Q: The target is small ribosomal subunit protein bS20 from Desulforamulus reducens: MPNIKSAIKRVEITKARTIRNASIKSAVKTAIRRYEEALAKADKEVAETALRNAMVAVDKAVTKGVLHKNAAARKKSRLTKRFNKIAG

The starting antibody Fv, with heavy (HC) and light (LC) chains each numbered sequentially, is: VH: QITLKESGPTLVKPTQTLTLTCSFSGFSLSPGGIHVGWIRQPPGKALEWLALIEDDDDTYHTTSLKTRLTISKDTSKNQVVLTMTNMDPVDTATYYCARLIDIDGEGDDVADIWGQGTTVTVSS VL: ELVLTQPPSVSAAPGQKVTISCSGSSSNVDNGSISWYQQLPGTAPKLLIYDDNQRPSGIPDRFSGSKSGTSATLGITGLQTGDEADYYCGTEDDYTGATVFGGGTELTVL

Predicted starting complex, target first:
Amino acid sequence: MPNIKSAIKRVEITKARTIRNASIKSAVKTAIRRYEEALAKADKEVAETALRNAMVAVDKAVTKGVLHKNAAARKKSRLTKRFNKIAG
Amino acid sequence: QITLKESGPTLVKPTQTLTLTCSFSGFSLSPGGIHVGWIRQPPGKALEWLALIEDDDDTYHTTSLKTRLTISKDTSKNQVVLTMTNMDPVDTATYYCARLIDIDGEGDDVADIWGQGTTVTVSS
Amino acid sequence: ELVLTQPPSVSAAPGQKVTISCSGSSSNVDNGSISWYQQLPGTAPKLLIYDDNQRPSGIPDRFSGSKSGTSATLGITGLQTGDEADYYCGTEDDYTGATVFGGGTELTVL
């Protein structure tokens, strides 16, 4: 039998988590977009830095529970493979 | 213009192996970020994802059919091939190939362009 | 196991608005990216919405997507008889990487 205060607090926590999750997803999107832009310009040094930043953003999303570790591993693998094709 | 077209037998007997070919044009699997996958739809039923192949030969398969499916590519011909062993009448469906792409770079693929589909009947 | 649940059918008159729901788990709906596909009778599916609420080029703005909690919604305004189709939501299964589709919703325009 949940009390009303517990239900209200749970709604507030869920709302804050939803806002935080959207911010984390946006940060991942931004980091990957910057990486794609650096790849398009063939700027290897900028692309390598952007790749590292994207890796950090993806790992943060896993730590915060926004992204499953398996999905993150696939995402990071795809980013790395694409970089290696241009570097290679 | 981007197109994909499925080809292969339309009638297969139970226990036989089905081989379907997806021939595509207007895009390349190289460089990366674009993948090709297979989806099927039994008559009057929902879409079911089967498998995909990436430009570097990494493959992913639906868990329930993993032991029956093989997916491969021939980049020189712009073709992707799906093989499905031990066909059964419940596998009767329209089979589609589709291009999977991460449209905005978010890393989530969607099927943005589909082939017309090929209907495969499995009947004794 | 990831399951996306859609109503089997919806109907509305021409010119009206209709919504189609897609429900699933928090990890795959709330945190995931939802796509929507239209399948006109006898044709292959066509992408309508990606990344919850984005329209690919060529999709009119009377098609919209939204998401709240574990439910995603496709909205269609100014309903036309040509909108009679099956509609599917989809998302990536976090564990396997496979795409999972909802069961589909048949839209009838009366």

A: All structures and outcomes here are computed predictions, untested by experiment.

Q: The first trial is HC p.Gly107Glu, in CDR-H3, where the glycine backbone hydrogen-bonds to target Lys75. Is the variant expected to bind less well than the start?

A: No, comparable binding is predicted, so the start remains the reference, the design to beat. The glutamate rests against target Lys75, but HC Asp108 loses its salt bridge to that lysine, perhaps cancelling any gain.

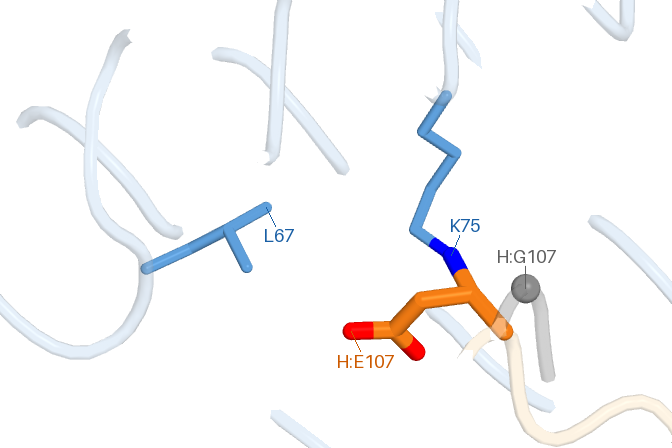
HC p.Gly107Glu, with the old residue gray, the new one orange, and target Leu67 and Lys75 blue. Throughout, dashed lines are the polar contacts of just the one model drawn; the text counts only contacts that most of the models share.

Q: In CDR-L1, LC Asn31 hydrogen-bonds with target Lys25 and Gly65 and touches Val66. Could LC p.Asn31Phe boost binding?

A: Yes, a boost is predicted, and this becomes the reference. Phenylalanine gives up the Gly65 bond but lies against target Lys25, Val66 and Leu67, while LC Asp94 gains a backbone bond to target Ala71. Covering that largely nonpolar patch probably outweighs the lost bond.

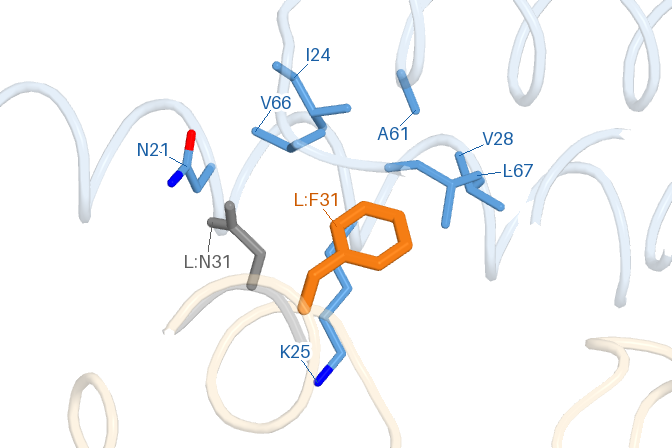
LC p.Asn31Phe near target Lys25, Val66 and Leu67.

Q: HC Pro31 grazes target Lys85, while LC Asp94 touches target His68 and makes backbone bonds to Ala71 and Arg74. Can I order HC p.Pro31Thr/LC p.Asp94Glu without worrying about losing binding?

A: No, predicted binding drops, so neither is kept. Threonine finds no lasting contact, and glutamate keeps only target His68. The lost backbone bonds may matter, but the mutations' effects cannot be separated here.

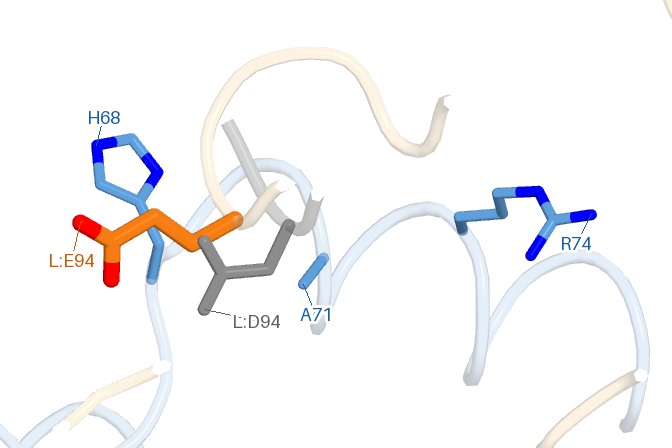
LC p.Asp94Glu beside target His68, Ala71 and Arg74.

Q: LC Asn28 has no stable contact, and the LC Tyr95 backbone bonds to target Asn70. Does LC p.Asn28Tyr/LC p.Tyr95Asp retain, exceed or fall short of the reference's binding?

A: It is predicted to exceed it, and both mutations carry forward. The new tyrosine covers target Val66, Leu67 and His68. The aspartate keeps the backbone bond, adds another hydrogen bond to target Asn70 and touches His68. Either the wider packing or the added polar contact could be responsible.

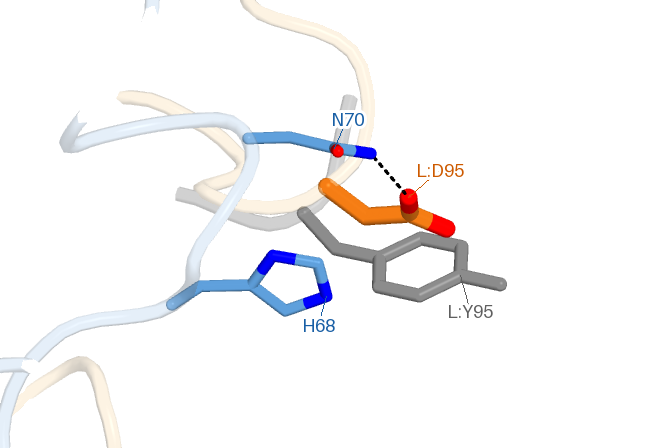
LC p.Tyr95Asp with target His68 and Asn70.

Q: LC Phe31 now nestles among target Ile24, Lys25, Ala61, Val66 and Leu67, and LC Gly97 brushes target Arg74. Is LC p.Phe31Glu/LC p.Gly97Ile expected to bind less well than the reference?

A: Yes, predicted binding is far weaker, and the reference stands. No reliable pose emerges. A charge in the nonpolar patch could be costly, as could a branched side chain replacing a loop glycine.

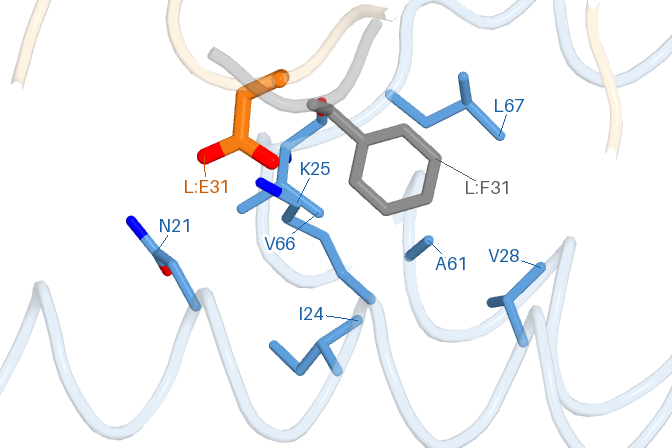
LC p.Phe31Glu, overlaid on the reference pose, near target Ile24, Lys25, Val66 and Leu67.

Q: LC Asp94, in CDR-L3, still meets target His68, Ala71 and Arg74. Could LC p.Asp94Glu alone strengthen binding?

A: No, predicted binding stays level, and aspartate remains. Glutamate preserves the bonds to target Ala71 and Arg74 and bonds to the His68 backbone, though HC Asp108 loses its salt bridge. This casts suspicion on HC p.Pro31Thr in the earlier pair, but the reference has changed since then.

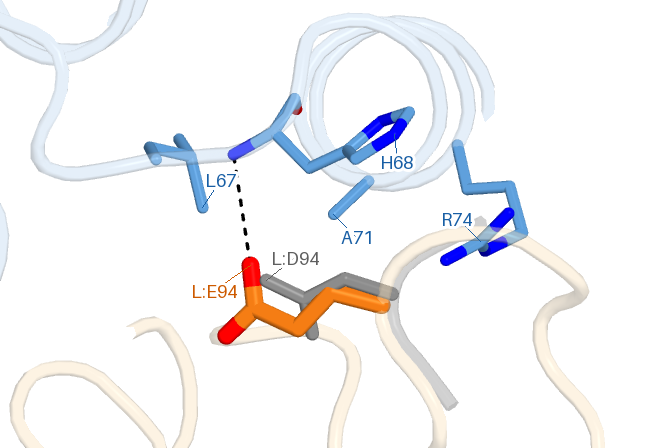
LC p.Asp94Glu among target Leu67, His68, Ala71 and Arg74.

Q: LC Thr96 and LC Gly97 only skim target Arg74. Can I safely order LC p.Thr96Glu/LC p.Gly97Glu?

A: No, binding is expected to fall sharply, so the pair is dropped. Neither glutamate forms a salt bridge with that arginine. Despite some new contacts elsewhere, LC Asp94 loses its backbone bond to target Ala71 and LC Phe31 loses target Ile24. Crowding an already acidic loop, or removing its glycine, may distort the fit.

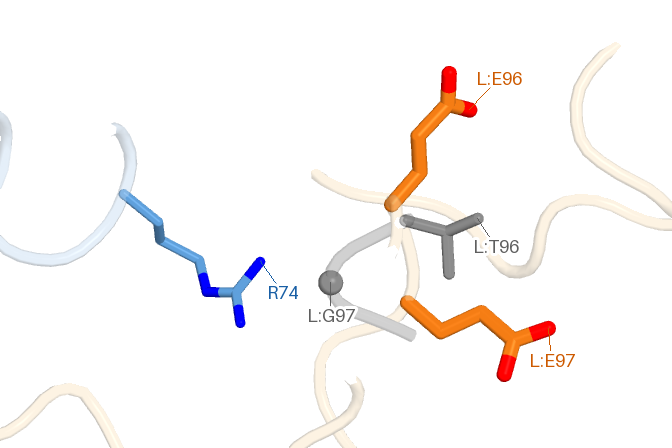
LC p.Thr96Glu/LC p.Gly97Glu beside target Arg74.

Q: HC Glu106 forms a salt bridge with target Lys29 and a backbone bond to Lys75; LC Asp94 sits as before. Does HC p.Glu106Asp/LC p.Asp94Glu match, beat or trail the reference?

A: It matches it in predicted binding and is not adopted. The shorter HC Asp106 keeps both interactions and touches target Ile32, while LC Glu94 keeps its backbone bonds. Either acid length seems acceptable here.

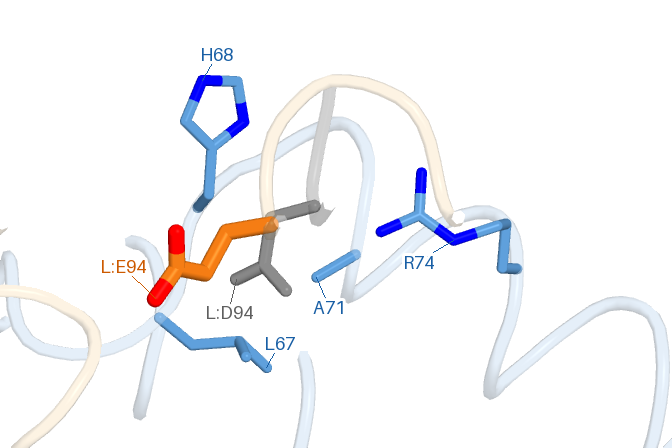
LC p.Asp94Glu with target His68, Ala71 and Arg74.

Q: HC Asp104 hardly reaches target Ile32. Should one expect HC p.Asp104Ser to bind less well?

A: No, similar binding is expected, leaving the reference unchanged. Serine makes no persistent contact, suggesting that this position contributes little.

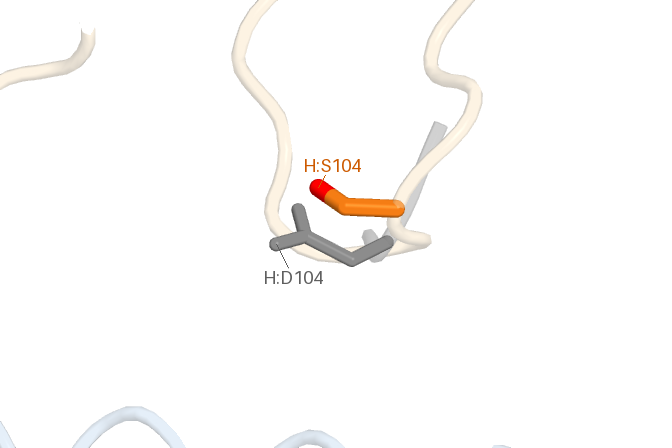
HC p.Asp104Ser, with no target residue close enough to draw.

Q: Could LC p.Phe31Tyr, at the ring lying on the target patch around Ile24, Ala61 and Val66, improve binding?

A: No, computed binding is about level, and phenylalanine stays. Tyrosine still contacts target Lys25, Val66 and Leu67, losing Ile24 and Ala61 but making a backbone bond to Lys25. The shared aromatic ring probably does most of the work.

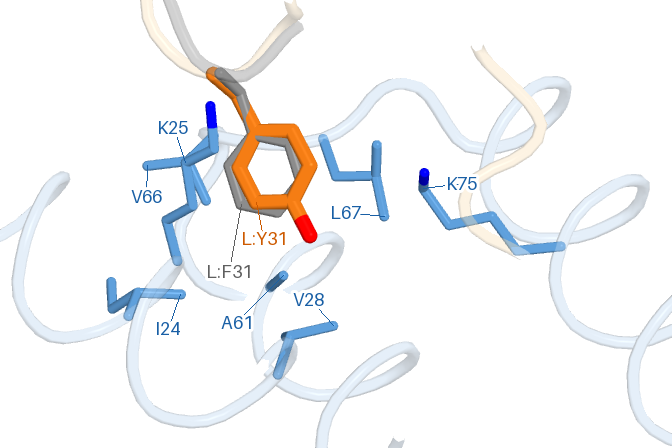
LC p.Phe31Tyr among target Ile24, Lys25, Ala61, Val66 and Leu67.

Q: In CDR-H2, HC Tyr60 leans on target Arg74. Can I order HC p.Tyr60Trp without risking binding?

A: No, modelled binding weakens, so tyrosine is kept. Tryptophan touches the same arginine, while HC Gly107 loses its backbone bond to target Arg78. The larger ring may fit less easily, but the contacts give no clear explanation.

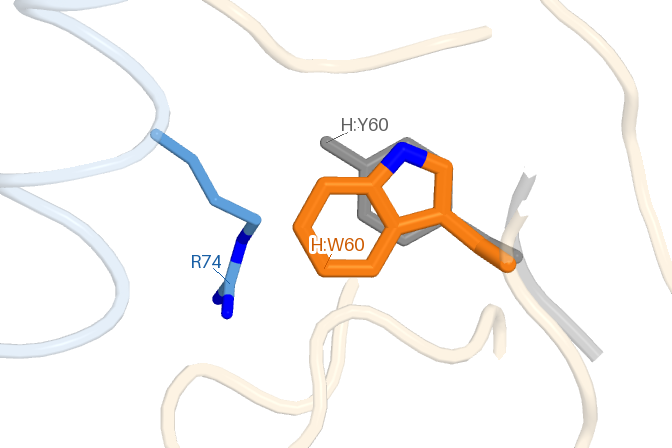
HC p.Tyr60Trp next to target Arg74.

Q: HC Glu54 makes a salt bridge with target Arg78, and LC Tyr28 covers target Val66, Leu67 and His68. Does HC p.Glu54Trp/LC p.Tyr28Leu retain, exceed or fall short of the reference's binding?

A: It is predicted to fall far short and is set aside. The variant cannot be placed with confidence. Trading a salt bridge for bulk, losing the tyrosine ring, or both could be to blame.

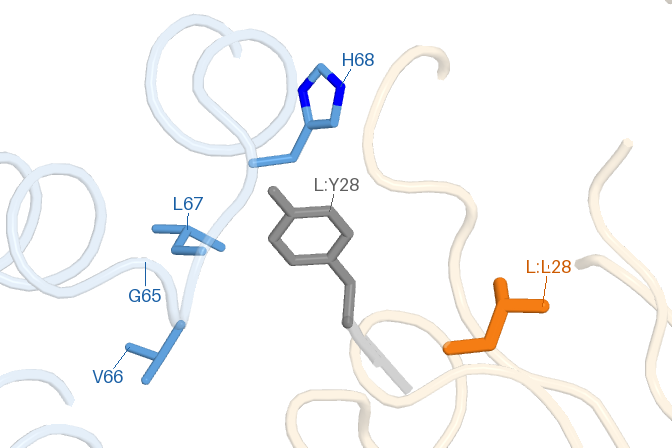
LC p.Tyr28Leu, overlaid on the reference pose, near target Val66, Leu67 and His68.

Q: LC p.Phe31Lys alone replaces the ring that contacts target Lys25 and its nonpolar neighbours. Is this variant expected to bind less well?

A: Yes, predicted binding is much weaker, and the reference holds. There is no dependable pose, but lysine probably suits neither the greasy surface nor the nearby positive charge.

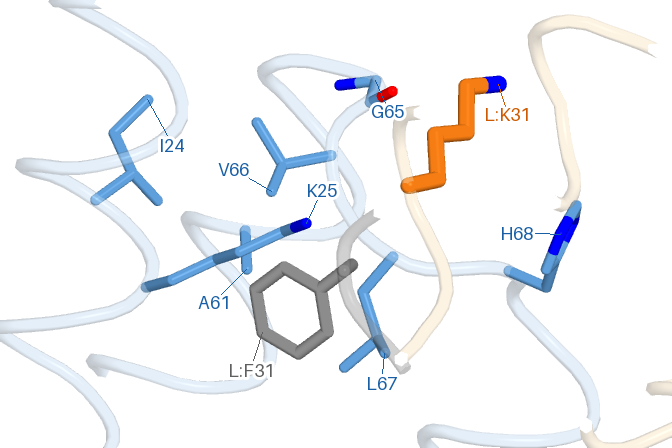
LC p.Phe31Lys with target Ile24, Lys25, Val66 and Leu67.

Q: In CDR-H3, HC Asp108 forms a salt bridge with target Lys75. Could HC p.Asp108Tyr boost binding?

A: Yes, predicted binding improves, making this the reference. Tyrosine both hydrogen-bonds to that lysine and lies against it, plausibly engaging its hydrocarbon stem as well as its charged tip. HC Gly107 again loses its bond to target Arg78, so that bond appears dispensable.

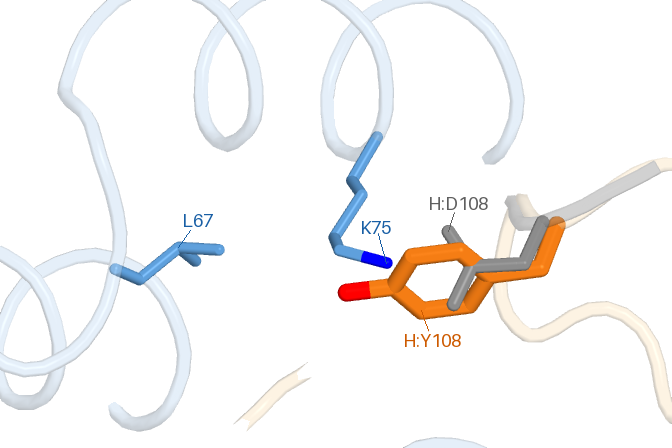
HC p.Asp108Tyr beside target Leu67 and Lys75.

Q: LC p.Tyr28Gly removes the side chain resting on target Val66, Leu67 and His68. Can I order it without sacrificing binding?

A: No, binding is expected to drop, so tyrosine stays. Glycine holds no contact, and HC Tyr108 loses its hydrogen bond to target Lys75. This single mutation suggests that LC Tyr28 contributes in its own right.

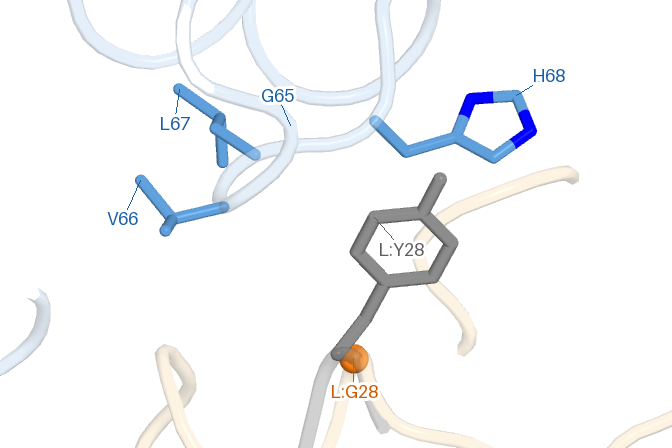
LC p.Tyr28Gly near target Gly65, Val66, Leu67 and His68.

Q: Which design ranks highest overall?

A: The variant HC p.Asp108Tyr/LC p.Asn28Tyr/LC p.Asn31Phe/LC p.Tyr95Asp is predicted to bind far better than the start, with moderate confidence in its interface. Its sequence is: VH: QITLKESGPTLVKPTQTLTLTCSFSGFSLSPGGIHVGWIRQPPGKALEWLALIEDDDDTYHTTSLKTRLTISKDTSKNQVVLTMTNMDPVDTATYYCARLIDIDGEGYDVADIWGQGTTVTVSS VL: ELVLTQPPSVSAAPGQKVTISCSGSSSYVDFGSISWYQQLPGTAPKLLIYDDNQRPSGIPDRFSGSKSGTSATLGITGLQTGDEADYYCGTEDDDTGATVFGGGTELTVL

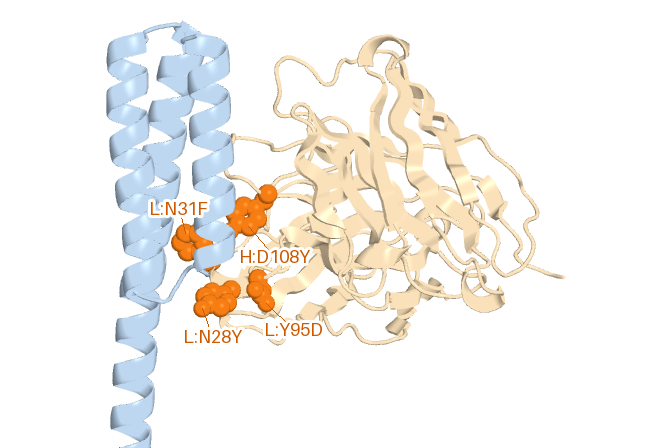
The final complex, with the target pale blue, the binder pale orange and side chains differing from the start as orange spheres.

Q: What does this target want from a binder?

A: The predictions favor aromatic rings at LC 28 and LC 31 over the target's Val66 and Leu67 loop, and tyrosines at HC 108 and HC 60 against target Lys75 and Arg74. LC Asp94 and LC Asp95 hydrogen-bond around target Asn70 and Ala71.

Acids meet the basic helices, though most are not varied individually: HC Glu54, Asp102 and Asp109 at target Arg78; HC Asp55, Asp56 and Asp58 around target Lys81 and Lys85; HC Glu106 and LC Asp51 at target Lys29; and LC Glu92 at target Arg74.

The predictions disfavor lysine, and possibly any charge, at LC 31, along with glycine at LC 28 and tryptophan at HC 60. Paired glutamates at LC 96 and LC 97 also fare poorly, so even this basic target seems to need its acidic partners well placed.